# Changing a minibinder against a Bacteroidota response regulator

The target is a response regulator from a Bacteroidota bacterium, or possibly one domain of it: MNRPVILFVDDEKLVLDTLLVQVRSAFGQRYDYEIAQSAEEAWDLLREYKEAQRRIVLLISDWLMPLEKGDSFLIRVAQQYPDIKLIMLSAYADEEAIGRAQRYANLFAFLRKPWEKDHLLHQIQKALQPTTP

The starting binder has 66 residues: MSLFEELLKELDEFLPYSGLYERLKYEAEKDGGKDPELYKEFKRVEKIYFEKRKKAKKLLEEVESQ

All structures and binding outcomes here are predictions, with no laboratory measurements behind them.

The target site combines a helical stretch (L14, V15, D17, T18, V21), hydrophobic loop residues (W63, L64, A91, Y92, P114, W115) and a charged patch (E12, D62, K113). The binder's first helix lays F4, L11, F14 and L15 along the helical stretch, then reaches the loops with P16, E22 and Y26. Its second helix contributes Y49, R53 and L60. Each round starts from the best design so far, and only improvements are carried forward.

1. Could R53Y give the binder a tighter hold on the target? No, the predicted hold stays similar. On the binder's second helix, R53 forms a salt bridge with target E12 and rests against target L14. Tyrosine keeps only the L14 contact, while binder S18 gains a hydrogen bond to target E12 and packing increases elsewhere. These gains may offset the lost bridge.

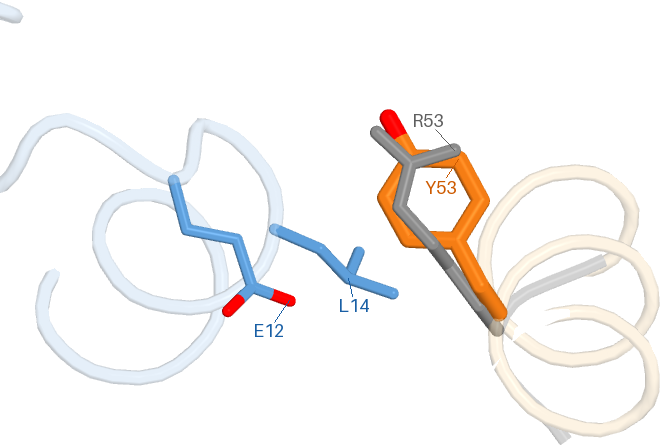
R53Y beside target E12 and L14, with the old side chain in gray, the new one in orange and target residues in blue. In every panel, a dashed line is a polar contact in that particular model; only those that persist from model to model count as bonds in the text.

2. Is the combination of L15G, E22Q and R23L affinity-enhancing, affinity-reducing or neutral? Strongly affinity-reducing, by prediction, with no reliable bound position. Beforehand, binder L15 sits against target T18 and W115, E22 pairs with target K113, and R23 grazes target A91 and Y92. Glycine removes a hydrophobic side chain and glutamine removes a charge, but this round cannot separate the three first-helix changes.

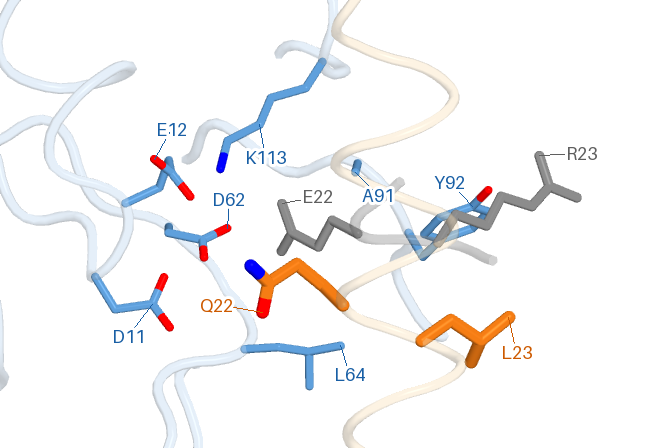
E22Q and R23L, with target residues including D62, A91, Y92 and K113.

3. Would the L8F variant bind less well than the best design so far? Yes, it is predicted to bind less well. L8, on the binder's first helix, only brushes target V21, and with phenylalanine the binder cannot be placed with confidence. The ring may be too bulky here, though such a light contact explains little.

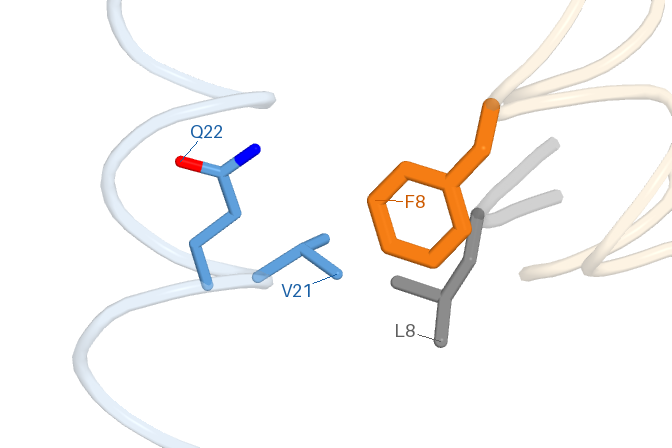
L8F near target V21 and Q22.

4. Could E62K tighten the binder's hold? No, the computed hold is much the same. This second-helix position makes no lasting target contact with either charge, which probably explains the indifference. Binder L11 picks up a contact with target L14, without evident benefit.

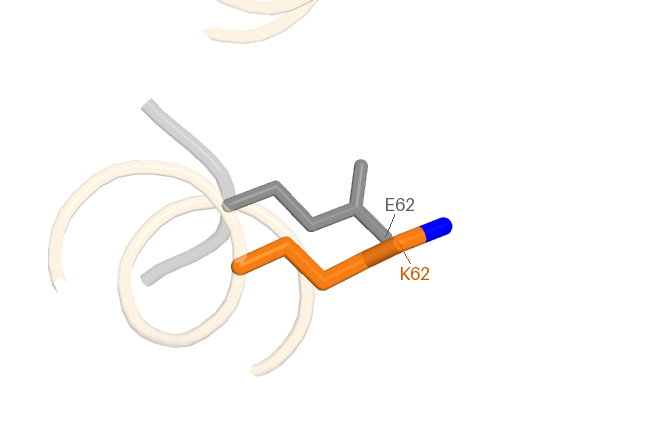
E62K on the binder, with no target residue close enough to draw.

5. Does R53E enhance affinity, reduce it or leave it alone? The prediction is neutral. Glutamate gives up the salt bridge to target E12 but still lies against target L14, which binder L11 and A56 now also touch. Together with round 1, this suggests that the bridge is dispensable.

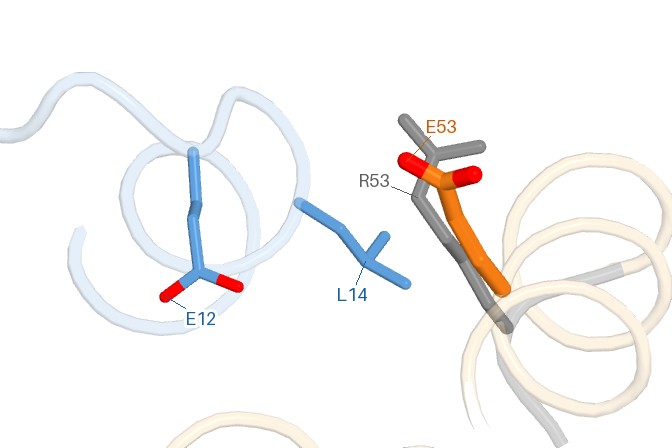
R53E beside target E12 and L14.

6. Would a variant with F14Y, E22I and L60Y bind less well? Yes, far less well in the prediction, which finds no dependable arrangement for the complex. Originally, binder F14 meets target L14, E22 pairs with target K113, and L60 leans on target D17. Losing the glutamate is a feature shared with round 2, although either new tyrosine could also contribute.

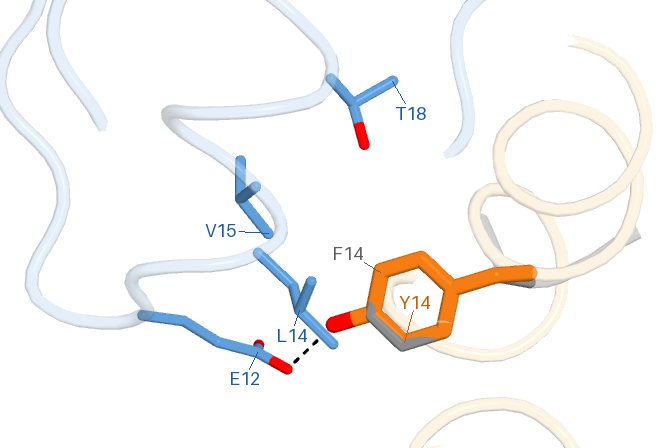
F14Y among target E12, L14, V15 and T18.

7. Could E22N alone give a tighter hold? No, the predicted hold is far looser, and the binder's placement becomes uncertain. Binder E22 lies near the like charge of target D62, so a neutral residue might seem helpful. But it also touches target A91 and bridges to K113, and the shorter, uncharged asparagine probably sacrifices more than it relieves.

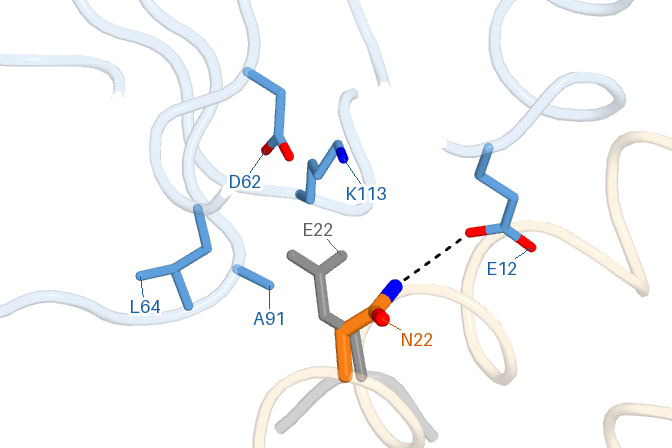
E22N with target E12, D62, L64, A91 and K113.

8. Is Y17W affinity-enhancing, affinity-reducing or neutral? It is predicted to be affinity-enhancing, and W17 is carried forward. Neither ring at this first-helix position keeps steady contact with the target. The only new feature is that binder E22 comes near the like-charged target D11, so the contacts do not explain the gain.

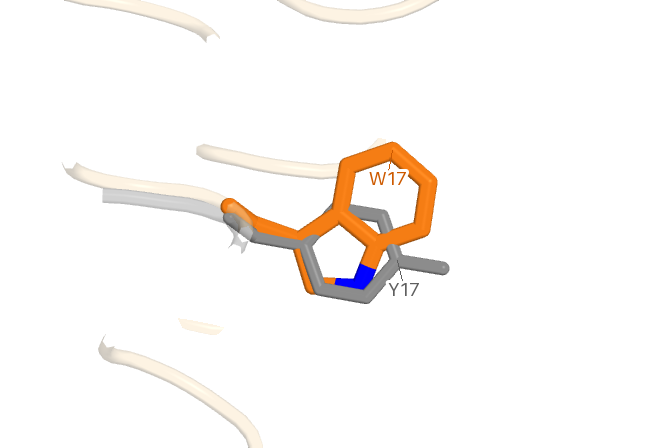
Y17W, with no target residue within drawing range.

9. Would L11I bind less well than the best design so far? Yes, it is expected to bind far less well. Binder L11 rests on T18 of the target helix, whereas the isoleucine variant has no convincing docked position. The two side chains are equal in size and both hydrophobic, so shape is a likely cause: isoleucine branches next to the backbone and is less comfortable in a helix.

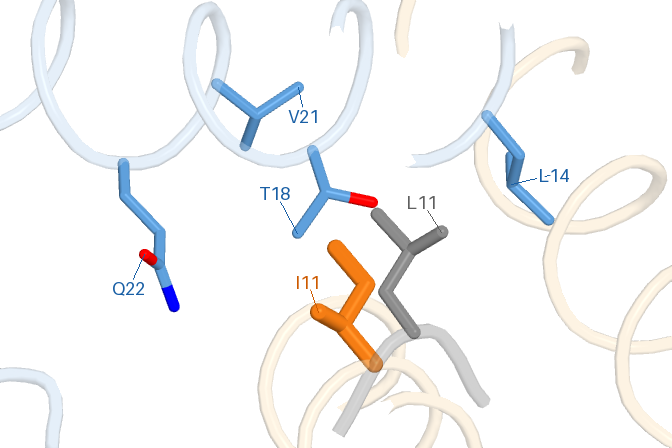
L11I facing target L14, T18, V21 and Q22.

10. Could R23L by itself strengthen the hold? No, the modelled hold stays similar, and R23 remains. In the current design this binder arginine lies against target Y92, and leucine does the same, so the contact apparently needs no charge. That points toward L15G or E22Q as the trouble in round 2.

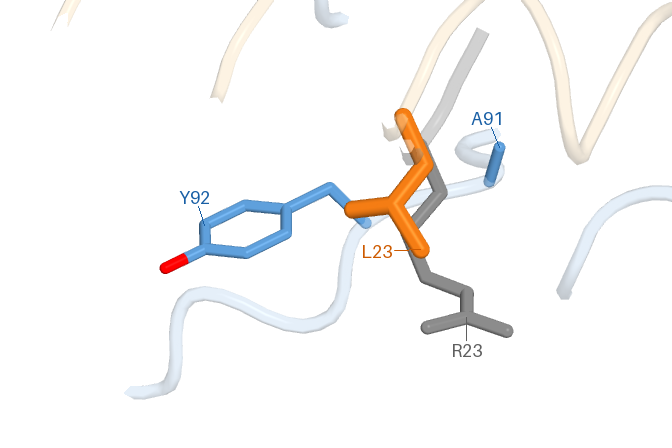
R23L next to target A91 and Y92.

11. Do L15F, E27F and K57R together raise affinity, lower it or make no difference? They sharply lower predicted affinity, leaving no trustworthy model of the complex. Before the changes, binder L15 nestles against target T18 and W115, E27 touches target Y92, and K57 skims target L14. Phenylalanine could overcrowd the space at binder position 15, but none of these changes is tested alone.

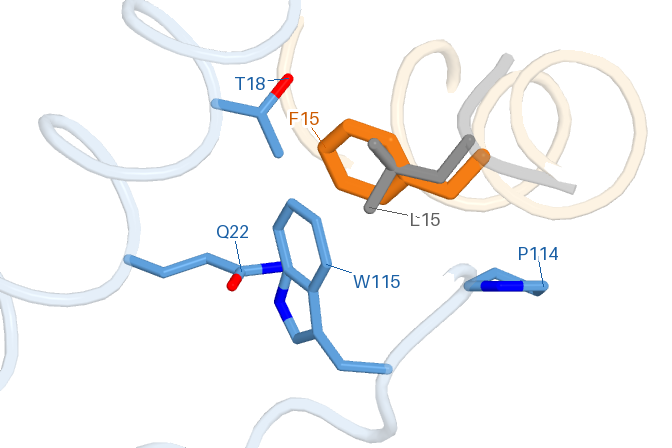
L15F, with the variant laid onto the earlier design's pose, near target T18, Q22, P114 and W115.

12. Would the P16K variant bind less well? No, it is predicted to bind far better, and K16 is kept. Binder P16 sits against target P114, which lysine only grazes in this model. Meanwhile, binder L11 gains contact with target V21, and binder F14 with target V15. Proline lacks the backbone hydrogen that a helix uses for bonding, so removing it may let the first helix settle better along the site.

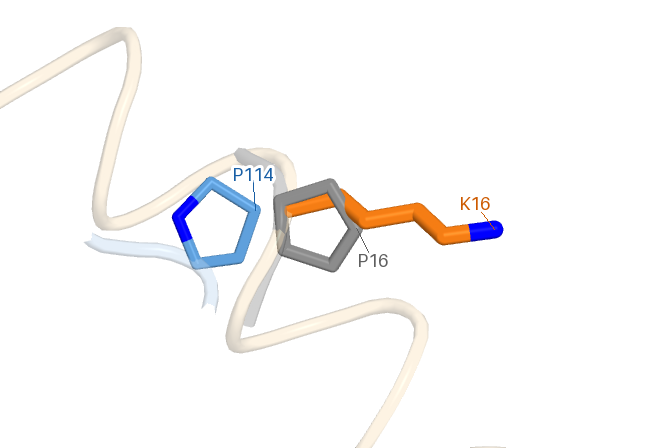
P16K beside target P114.

13. Could L11H, E13Q and K16I give a tighter hold? No, the computed hold is far looser. Binder H11 still touches target T18 and adds a hydrogen bond to it, but both this position and binder F4 lose target V21. Binder position 13 stays out of steady contact, and 16 still only grazes target P114. The lost packing is a plausible cause, though no single change can be blamed.

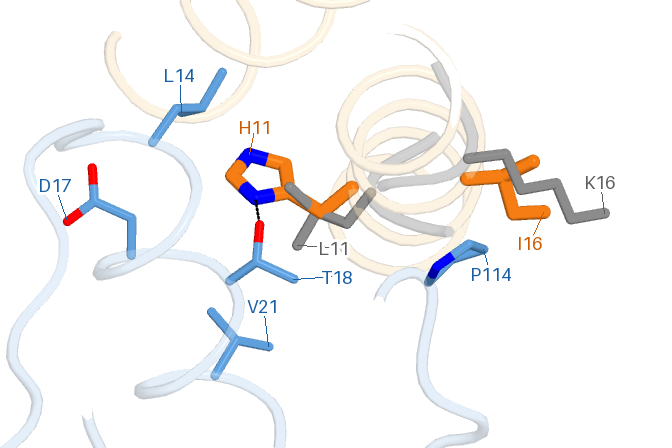
L11H and K16I with target L14, D17, T18, V21 and P114.

14. Is E22R affinity-enhancing, affinity-reducing or neutral? Strongly affinity-reducing, according to the prediction. Arginine forms salt bridges with target D10, D11, E12 and D62, which looks attractive. However, it faces target K113 with a like charge and loses the glutamate's packing against target L64 and A91. As with E22N, the inference is that glutamate's fit beside that lysine is hard to replace.

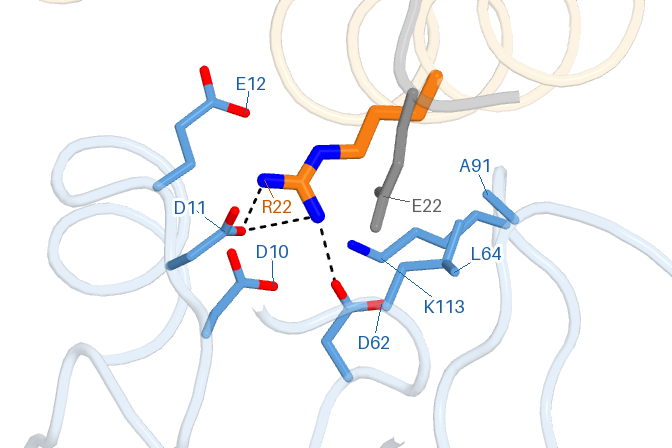
E22R among target residues including D10, D11, E12, D62 and K113.

15. Would a variant with L11Q, G19S and Y39M bind less well? No, it is predicted to bind better, and all three changes are kept. Binder Q11 preserves leucine's contacts with target T18 and V21. Binder G19 scarcely reaches target A91 and K113, whereas serine fits against K113 and P114. Position 39, on the second helix, has no steady target contact before or after. Serine's added packing may help, but the credit belongs to the group.

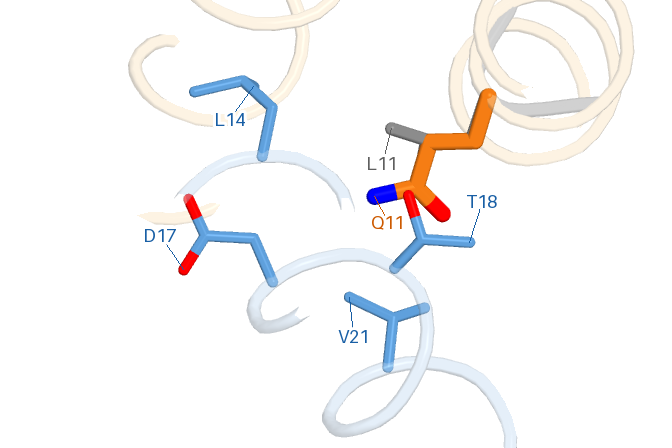
L11Q facing target L14, D17, T18 and V21.

16. Could K54A improve the binder's hold? No, the predicted hold is about the same, so K54 stays. Neither lysine nor alanine at this second-helix position engages the target consistently, which fits the lack of effect.

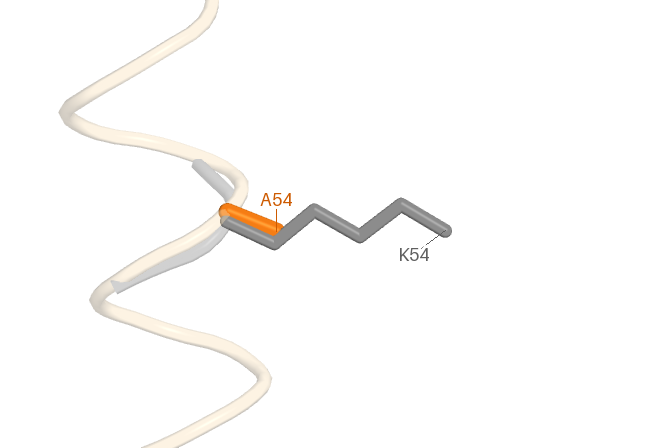
K54A, with no target residue near enough to show.

17. Do L8N, F14M and A56L enhance affinity, reduce it or leave it unchanged? They greatly reduce predicted affinity. Binder N8 loses leucine's light touch on target V21, M14 keeps target L14 and V15 but loses E12, and L56 meets target L14 more fully. Elsewhere, binder F4 and Q11 come away from target V21, while binder E22 leaves target A91 and nears the like-charged D10. Together, the changes may unseat the first helix.

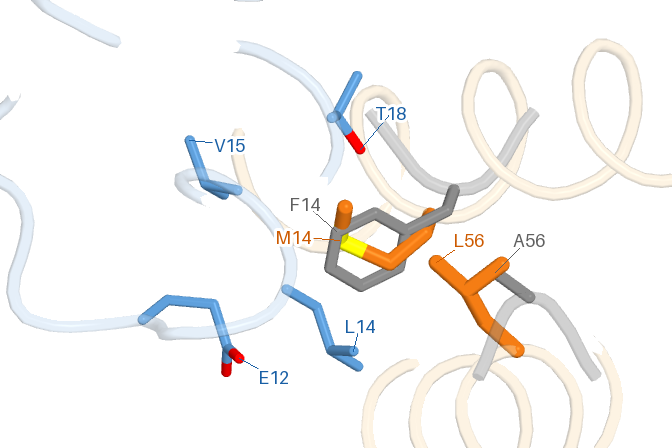
F14M and A56L with target E12, L14, V15 and T18.

The best design overall comes from round 15. It carries L11Q, P16K, Y17W, G19S and Y39M, and is predicted to bind far better than the start, with a confidently modelled interface.

Its sequence is: MSLFEELLKEQDEFLKWSSLYERLKYEAEKDGGKDPELMKEFKRVEKIYFEKRKKAKKLLEEVESQ

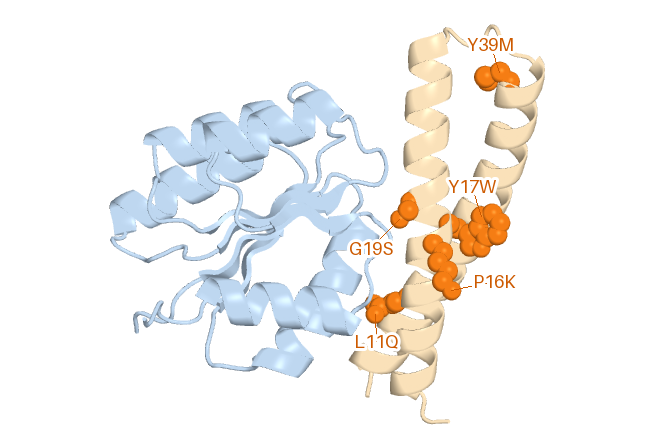
The whole final complex, with the target in pale blue, the binder in pale orange and side chains that differ from the start as orange spheres.

Against this target, the predictions favor a first helix that stays seated along the whole site. Binder F4, Q11, F14 and L15 cover the target's helical stretch, and L15 also reaches target W115. The best design keeps aromatic rings at 4 and 14 and leucine at 15, though none is tested alone. Position 11 accommodates leucine or, alongside other changes, glutamine, both of which can reach target T18 and V21. Isoleucine fares badly there, as does a combination containing histidine.

Toward the loops, the predictions favor lysine over proline at binder position 16, and glutamate at 22 to pair with target K113. A small serine at 19 fits against target K113 and P114, and the ring of binder Y26 covers target W63, L64 and Y92. Tryptophan at 17 helps for reasons the contacts leave open, while binder positions 23, 53, 54 and 62 tolerate the changes tried. The predictions argue against phenylalanine at 8, against combinations that lose contact with target V21, and against replacing binder E22, even with a residue that offers more salt bridges.